# Fitting a helical minibinder to ribosomal protein L6

How does a small helical protein cover a surface that is both greasy and charged? This site on ribosomal protein L6 from Pyramimonas parkeae presents aromatic rings on its strands, with basic and acidic side chains and open loop backbone close by. A binder has to shield the rings from water without stranding their polar neighbours.

Target sequence: MLYYKKLPLPEDISIFWEKGSWILQGPLGILKLSSLNHSEGFRIKFLTHPRNFQKFIFLMHEINDRRTQASGQTLISLFSQKILGISHGFFLNLDIRGIGYRVSIEETRLTFKLGYSHEIFLQNSPNMRFFSPKSNILSIYSIKFQELTQICERIRQFKKIEPYKGKGIRFVGEQVPIKIGKKK

Starting binder, 93 residues: DELDRRVDSEYLFKSLGRNPDERRVLRAIKRRAARIIRRHRRDARRGLRELERLFRRSIRYLQRRFGPNARKAIVVAAYFTHAAVALVRARAQ

Co-folded model of the target and the binder:
Amino acid sequence: MLYYKKLPLPEDISIFWEKGSWILQGPLGILKLSSLNHSEGFRIKFLTHPRNFQKFIFLMHEINDRRTQASGQTLISLFSQKILGISHGFFLNLDIRGIGYRVSIEETRLTFKLGYSHEIFLQNSPNMRFFSPKSNILSIYSIKFQELTQICERIRQFKKIEPYKGKGIRFVGEQVPIKIGKKK
Amino acid sequence: DELDRRVDSEYLFKSLGRNPDERRVLRAIKRRAARIIRRHRRDARRGLRELERLFRRSIRYLQRRFGPNARKAIVVAAYFTHAAVALVRARAQ
Repeated sequence: MLYYKKLPLPEDISIFWEKGSWILQGPLGILKLSSLNHSEGFRIKFLTHPRNFQKFIFLMHEINDRRTQASGQTLISLFSQKILGISHGFFLNLDIRGIGYRVSIEETRLTFKLGYSHEIFLQNSPNMRFFSPKSNILSIYSIKFQELTQICERIRQFKKIEPYKGKGIRFVGEQVPIKIGKKK
Repeated sequence: DELDRRVDSEYLFKSLGRNPDERRVLRAIKRRAARIIRRHRRDARRGLRELERLFRRSIRYLQRRFGPNARKAIVVAAYFTHAAVALVRARAQ
């Protein structure tokens, strides 16, 4: 039984093979996908539907076992992530809670004042954009999802959520249990 | 209206510098996104397609109008579009 998956490809995105990597070009830039560990025995084809001209990525493998299914799903996820990144990018929003806590967004770095005796600095990255859509909210944008999640986790570690007052840095919408009780 | 509550354009414009032409274009893009949300409040699939089309046209326009310096403006336009998509998806439920 053959393994088979397809993924629609937006019209503004080009994919080609160069020097051991897939190169994806789209409206917001160029991304590379190097997935040699997951691509053993897979055939990847790019086809256009003859009637509506919709482009697709087709992923096929001669063997349909559990290893192939897991690797295939990983490849589809990686391609999807790159496609979404160069199509519109990704945003993650952080909620900074605490009296006197603030973030200054400067051209070369961010400065975090989080109640410590010193300030914490985060160097800007060329593939990241930091801005504040609302008070106490830090929004981070990137076309590279993995780098975006990595920087967000690093920022969250600057001040982990304190369980009694709820001070710290969390994702917007994150549920954090707050203890309400008598102290002894 | 809902888009205005979700996105405060003046906060975003502080990070772009103070180019009035960029702000004017970005406000127009936001207004067009708001119209798409209103026009398709009962057809989320069509609303999402129109928002994607708006964003792609907006990128091309910003790059053509402002050249290599359009990057910050493109990020703001992307943020407007993401907020609009979130509103359309929330209403579909």

All structures and changes in binding described here are computed, and none is measured. Each variant alters the binder and is compared with the parent sequence, meaning the best design up to that point.

## Helix 5 and the aromatic patch

Arg6Glu/Leu12Gln/Gln63Glu/Ala78Leu is a far poorer predicted binder, and it cannot be placed reliably on the target. In the parent sequence, Leu12 on helix 2 rests against target Phe131 and Pro133, while Ala78 on helix 5 sits against target Phe91 and Tyr141. Arg6 and Gln63 are peripheral. Glutamine may be too polar for position 12, or leucine too bulky for position 78, but their effects cannot be separated.

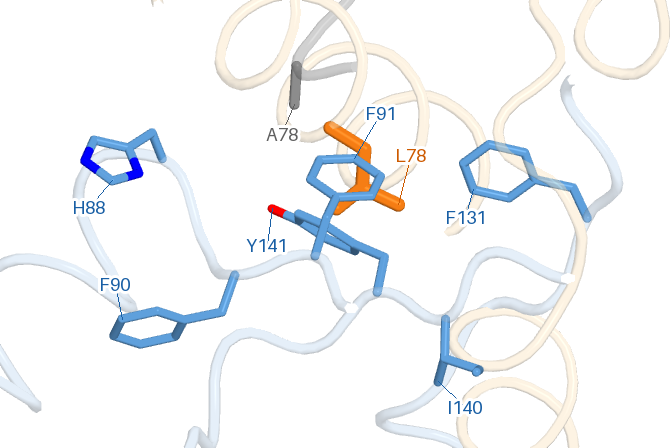
Ala78Leu laid onto the parent's pose near target Phe91 and Tyr141, with the old side chain gray, the new one orange and target residues blue. Dashes in these pictures mark polar contacts in a single prediction; a bond that most other predictions lack is treated as absent in the text.

Asp8Asn/His82Arg is predicted to diminish binding sharply, again leaving no dependable model of the complex. Asp8, in a loop, only grazes target Pro133. His82 on helix 5 is more involved, lying against target His88 and Phe91 and hydrogen bonding to His88 and the Gly89 backbone. A long, charged arginine plausibly fits badly where that compact ring sits.

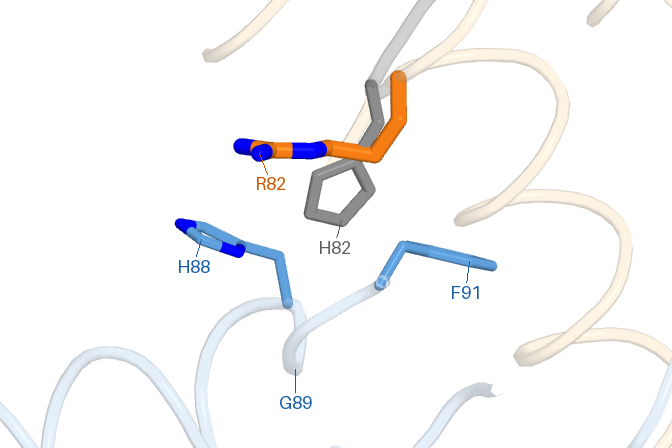
His82Arg beside target His88, Gly89 and Phe91.

With Ser15Ala/Arg71Pro/Ile74Thr/Tyr79Ser, the design becomes a much poorer predicted binder whose position on the target is uncertain. Serine removes the Tyr79 ring that spans target Phe91, Phe131 and Pro133, and proline may disturb helix 5. Either seems a likelier cause than the substitutions at Ser15 and Ile74, which hardly reach the target.

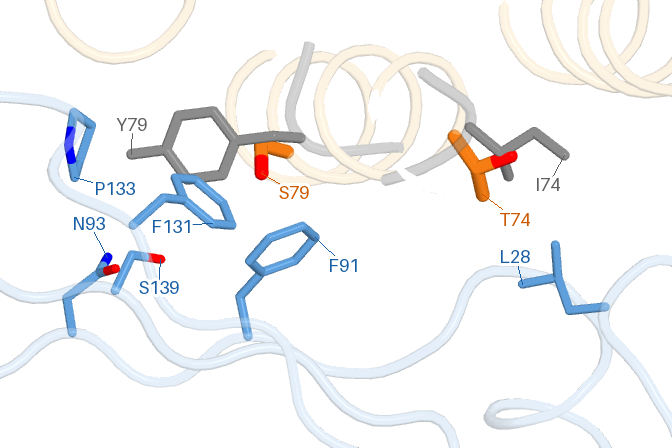
Tyr79Ser and Ile74Thr overlaid on the parent's pose, with target Leu28, Phe91, Phe131 and Pro133.

## Around the target's Arg129

Arg5Glu/Leu12Val/Lys72Asp is predicted to boost binding greatly. On helix 5, Lys72 brings a positive charge near target Arg129, whereas Asp72 forms a salt bridge with it. On helix 1, Glu5 makes no lasting contact but replaces a positive charge near target Lys134. Val12 keeps leucine's contacts with target Phe131 and Pro133. Binder Gln63 and Arg71 also gain hydrogen bonds to the target backbone, at Pro27 and Pro126 respectively. Better charge matching is a reasonable explanation, though no substitution is tested alone. All three enter the parent sequence.

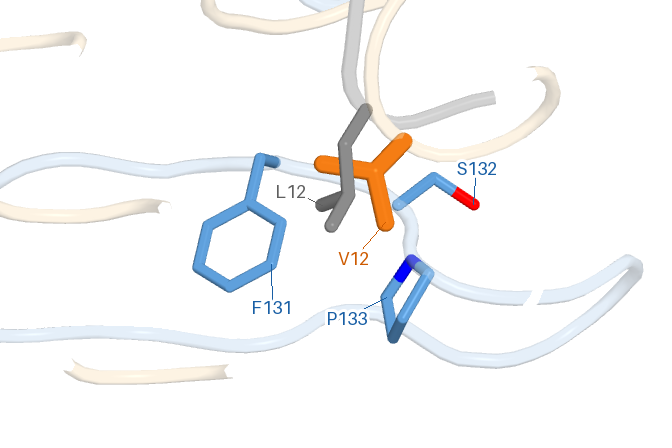
Leu12Val next to target Phe131, Ser132 and Pro133.

Glu52Ile/Arg56Lys/Arg71Met/Ala78Pro gives a far poorer predicted binder, with no trustworthy placement. Isoleucine cannot reproduce the hydrogen bond from Glu52 to target His88, and methionine lacks the polar tip of Arg71, which bonds to the target backbone. Proline may also break helix 5 just where Ala78 meets target Phe91.

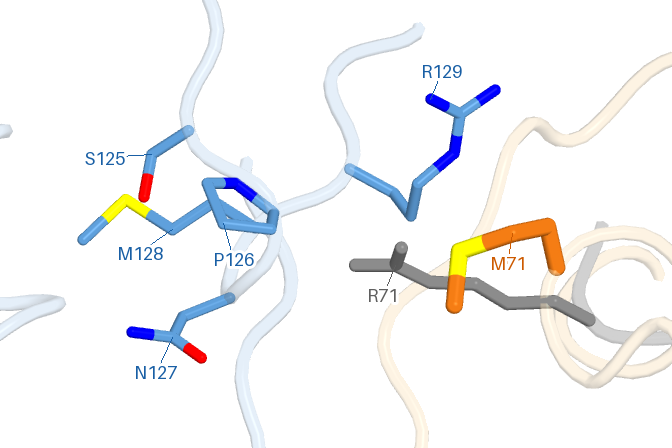
Arg71Met superimposed on the parent's pose, alongside target Pro126 and Arg129.

## Helix 2, its loop and the neighbouring contacts

Tyr11Arg/Leu16Pro/Arg71Leu/Val75Ile is expected to diminish binding substantially. Tyr11 lies along the target loop from Ser132 to Ser135; Arg11 covers less of it but hydrogen bonds to Ser132. Pro16 gives up leucine's contact with target Phe131, and neighbouring binder Ser15 loses its hold too. Leu71 drops the bond to target Pro126, while Ile75 keeps target Arg129 and Tyr141 but leaves Phe91 and Phe131. Uncovering those rings may be the main cost.

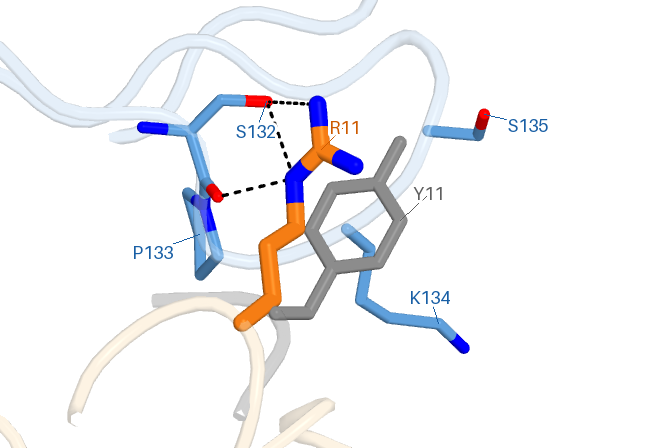
Tyr11Arg at the target loop from Ser132 to Ser135.

Tyr11Arg/Ser15Asp is a better predicted binder and becomes the parent sequence. Asp15 preserves serine's contact with target Phe131 and its hydrogen bond to the Ser132 backbone, and it also reaches target Ile105. Arg11 lies against target Pro133 and Lys134 without tyrosine's bond to Ser135, and binder Val75 slips off Phe131. The added reach of Asp15 may outweigh these losses. Evidently arginine at position 11 is acceptable in suitable company, so a failed combination need not condemn each of its members.

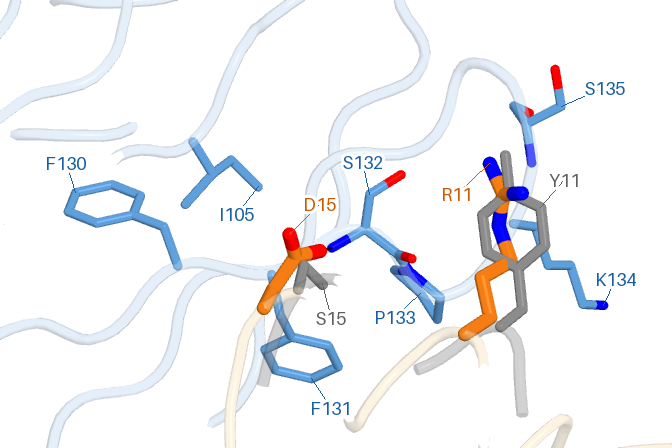
Tyr11Arg and Ser15Asp with target Ile105, Phe131, Pro133 and Lys134.

Arg6Lys/Leu16Ile/Ile59Arg/Val75Glu yields a much poorer predicted binder. This happens despite new salt bridges, from Arg59 to target Asp12 and from Glu75 to target Arg129. Lys6 stays peripheral, but Ile16 and Asp15 come away from target Phe131, and Glu75 lacks valine's contact with target Phe91. The ion pairs probably fail to repay the lost packing and the cost of stripping water from a carboxylate.

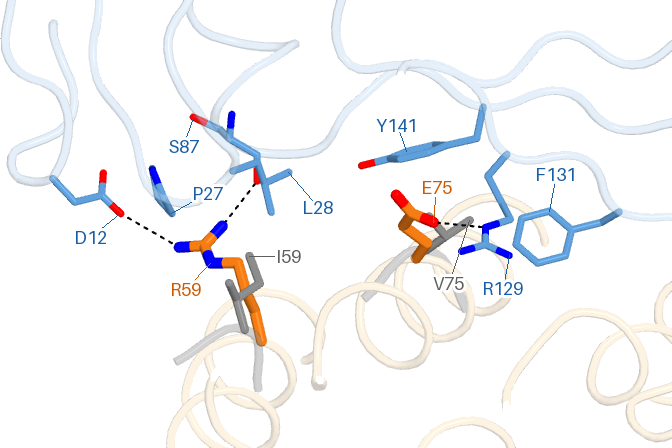
Val75Glu and Ile59Arg with target Asp12, Leu28, Arg129 and Tyr141.

Arg11Tyr/Glu52Met/Phe55His/Asp72Ser is predicted to diminish binding. Ser72 forfeits the salt bridge to target Arg129, and Met52 the hydrogen bond to target His88. Tyr11 touches target Lys134 and Ser135, and His55 adds a bond to the backbone of target Ser87, but these apparently do not compensate for the missing acids.

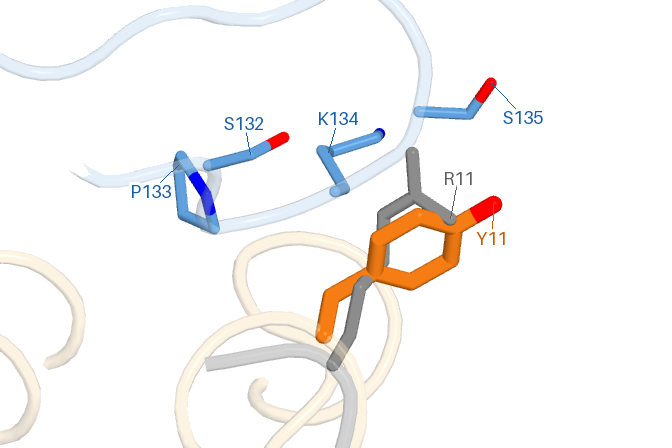
Arg11Tyr near target Pro133, Lys134 and Ser135.

The pair Asp15Ser/Leu16Phe makes a poorer predicted binder. Ser15 retains its contacts with target Phe131 and Ser132 but falls short of Ile105. Phe16 meets target Arg129 as well as Phe131, so it is hardly short of partners. The result fits a useful role for Asp15, although an awkward fit of the larger ring is also possible.

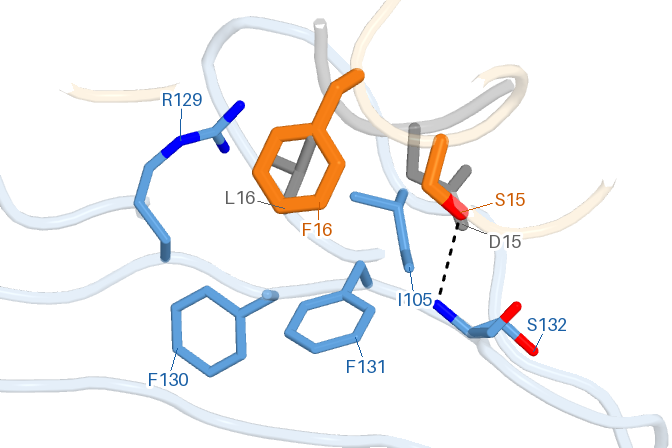
Asp15Ser and Leu16Phe with target Ile105, Arg129 and Phe131.

Leu16Ala/Gln63Val is predicted to diminish binding severely. Alanine is too short to reach target Phe131, and valine on helix 4 cannot make glutamine's hydrogen bond to the backbone of target Pro27. Binder Ile59 also leaves target Leu28. As in the variants carrying Pro16 and Ile16, a large setback accompanies the separation of position 16 from Phe131, which suggests that leucine's reach and shape matter.

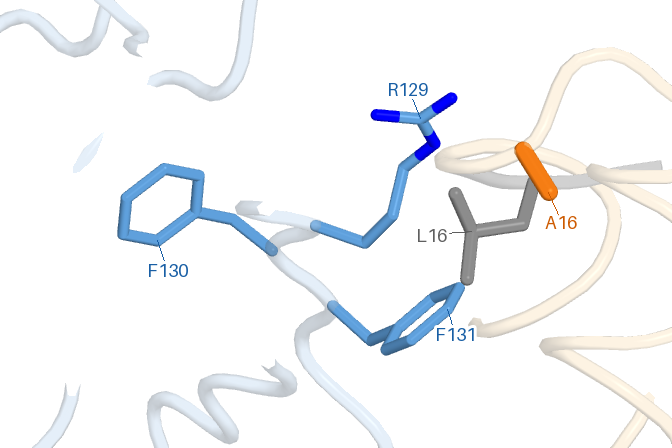
Leu16Ala opposite target Arg129, Phe130 and Phe131.

## The face formed by helices 4 and 5

Glu52Tyr/Tyr79Pro is a far poorer predicted binder and has no convincing docked arrangement. Proline removes the ring covering target Phe91, Phe131 and Pro133, and probably distorts helix 5. Exchanging Glu52, a partner of target His88, for a bulky tyrosine may add to the damage.

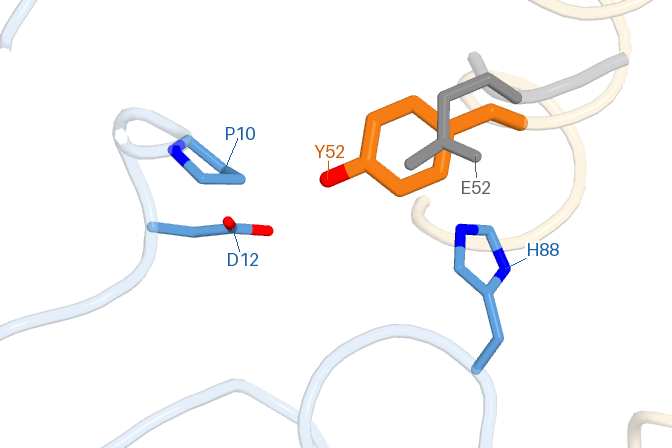
Glu52Tyr placed on the parent's pose, near target Pro10, Asp12 and His88.

Arg6Ile/Arg71Glu leaves predicted binding about the same and is not carried forward. Position 6 remains at the fringe. Glu71 turns a like-charge encounter with target Arg129 into a salt bridge, but surrenders arginine's packing and backbone hydrogen bond at target Pro126. The gain and loss may simply cancel.

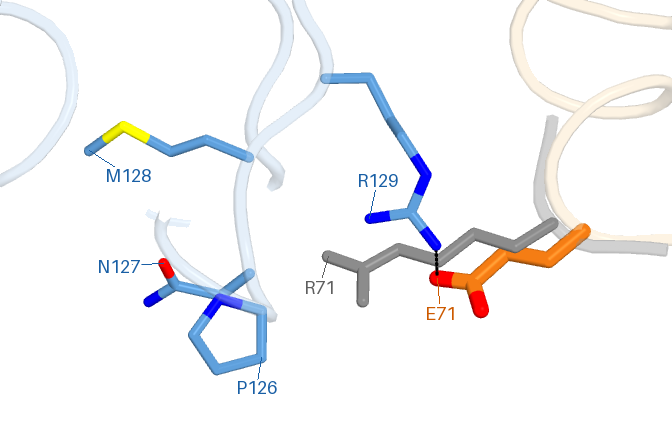
Arg71Glu beside the target segment from Pro126 to Arg129.

Arg38Glu/Phe55Arg/Ile74Leu/Val75Ile is predicted to boost binding, and all four substitutions join the parent sequence. Where Phe55 on helix 4 only leans on target His88, Arg55 keeps that contact and adds a salt bridge to target Asp12, plus hydrogen bonds to His88 and the Ser87 backbone. Ile75 offers a little more hydrocarbon to valine's partners, target Phe91, Arg129 and Tyr141. Leu74 merely brushes the target, and Glu38 on helix 3 has no persistent contact. Elsewhere, binder Glu5, Asp8 and Arg11 gain hydrogen bonds to the loop around target Pro133. Arg55 is the most visible change, but the credit belongs to the set.

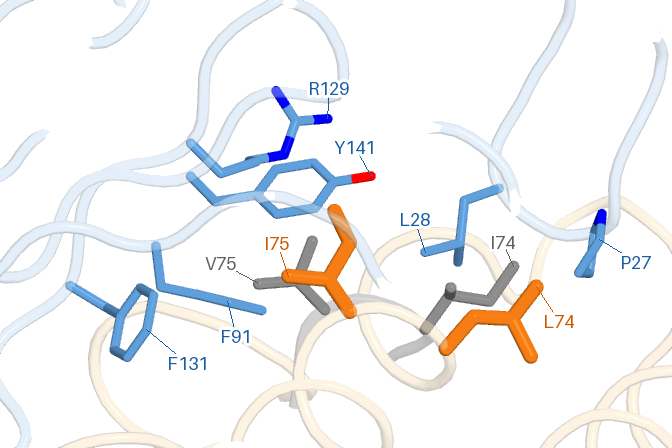
Val75Ile and Ile74Leu with target Leu28, Phe91, Arg129 and Tyr141.

Arg6Ala/Tyr79Leu produces a much poorer predicted binder. Position 6 is marginal before and after, which points to Tyr79. Leucine still touches target Phe91 but misses Phe131 and Pro133, and binder Asp15 also detaches from target Phe131 and Ser132. Because leucine is hydrophobic and comfortable in helices, the missing property is probably the breadth of the aromatic side chain.

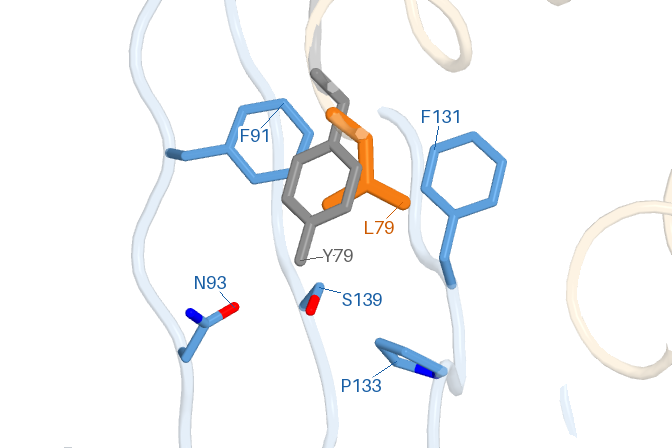
Tyr79Leu among target Phe91, Phe131 and Pro133.

After Arg55Gln/Arg56Ala, predicted binding is essentially unchanged, and the parent sequence stays. The salt bridges from Arg55 to target Asp12 and from Arg56 to target Glu11 disappear. Gln55 still lies against target His88, while binder Ile59 gains contact with target Leu28 and His88. Either this packing compensates, or the ion pairs are worth little in competition with water.

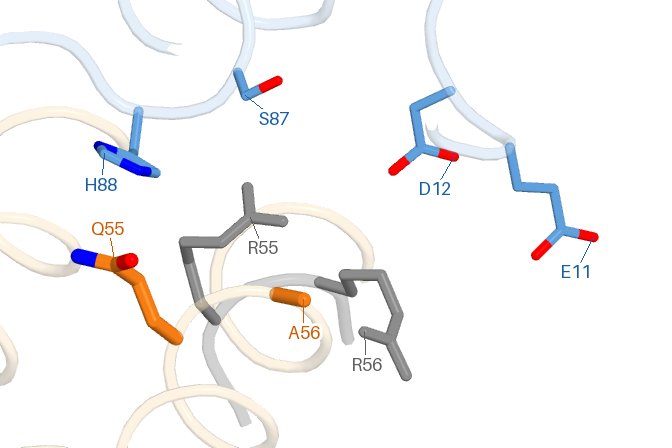
Arg55Gln and Arg56Ala with target Glu11, Asp12, Ser87 and His88.

Glu5Asn/Leu16Ile/Ile75Val/Ala78Glu is predicted to diminish binding heavily. Glu78 presses a charge against target Leu28, His88 and Phe91, where alanine needs room only for a methyl group. Val75 loses target Phe91, Asn5 loses the hydrogen bond to target Lys134, and binder Glu52 and Arg55 lose polar links to target His88 and Asp12. Ile16 keeps leucine's contacts this time, so crowding or charge burial at position 78 is a plausible, unproven cause.

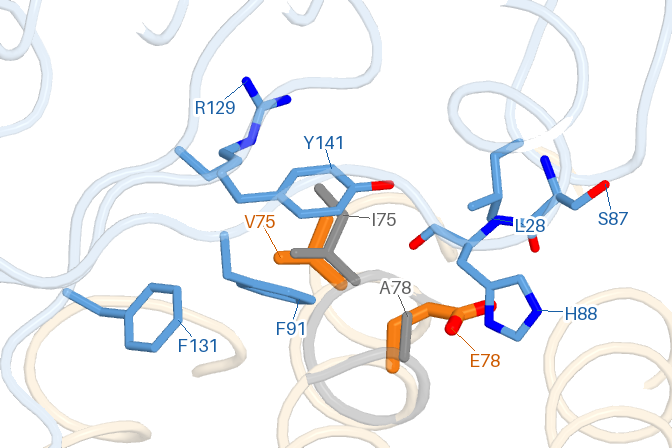
Ile75Val and Ala78Glu with target Leu28, His88, Phe91 and Tyr141.

## The interface as a whole

The best design overall is the Arg38Glu/Phe55Arg/Ile74Leu/Val75Ile variant, which inherits Arg5Glu/Leu12Val/Lys72Asp and Tyr11Arg/Ser15Asp. It is a far better predicted binder than the starting design, and its interface is modelled with confidence.

Final sequence: DELDERVDSERVFKDLGRNPDERRVLRAIKRRAARIIERHRRDARRGLRELERLRRRSIRYLQRRFGPNARDALIVAAYFTHAAVALVRARAQ

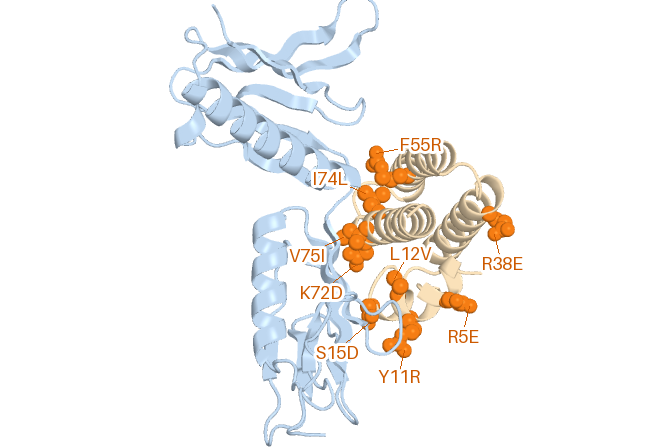
The final complex, with the target pale blue, the binder pale orange and side chains that differ from the start shown as orange spheres.

The predictions favor a closely fitted nonpolar cover for target Phe91, Phe131 and Tyr141. On the binder, that means a broad aromatic at 79, a small alanine at 78, isoleucine or valine at 75 and a compact histidine at 82, with Val12 and Leu16 also covering Phe131. Since substitutions always come in groups, each of these preferences is an inference.

Around that core, the predictions favor an acid at 72 facing target Arg129, aspartate at 15 reaching target Ile105 and Ser132, and glutamate at 52 bonding to target His88. Binder positions 55, 56 and 71 appear more tolerant, as salt bridges there come and go with little net effect. The changes to avoid are prolines in the contact helices or at 16, bulk or charge at 78, charged replacements at 75 or 82, and any substitution that uncovers the target's aromatic rings for the sake of another ion pair.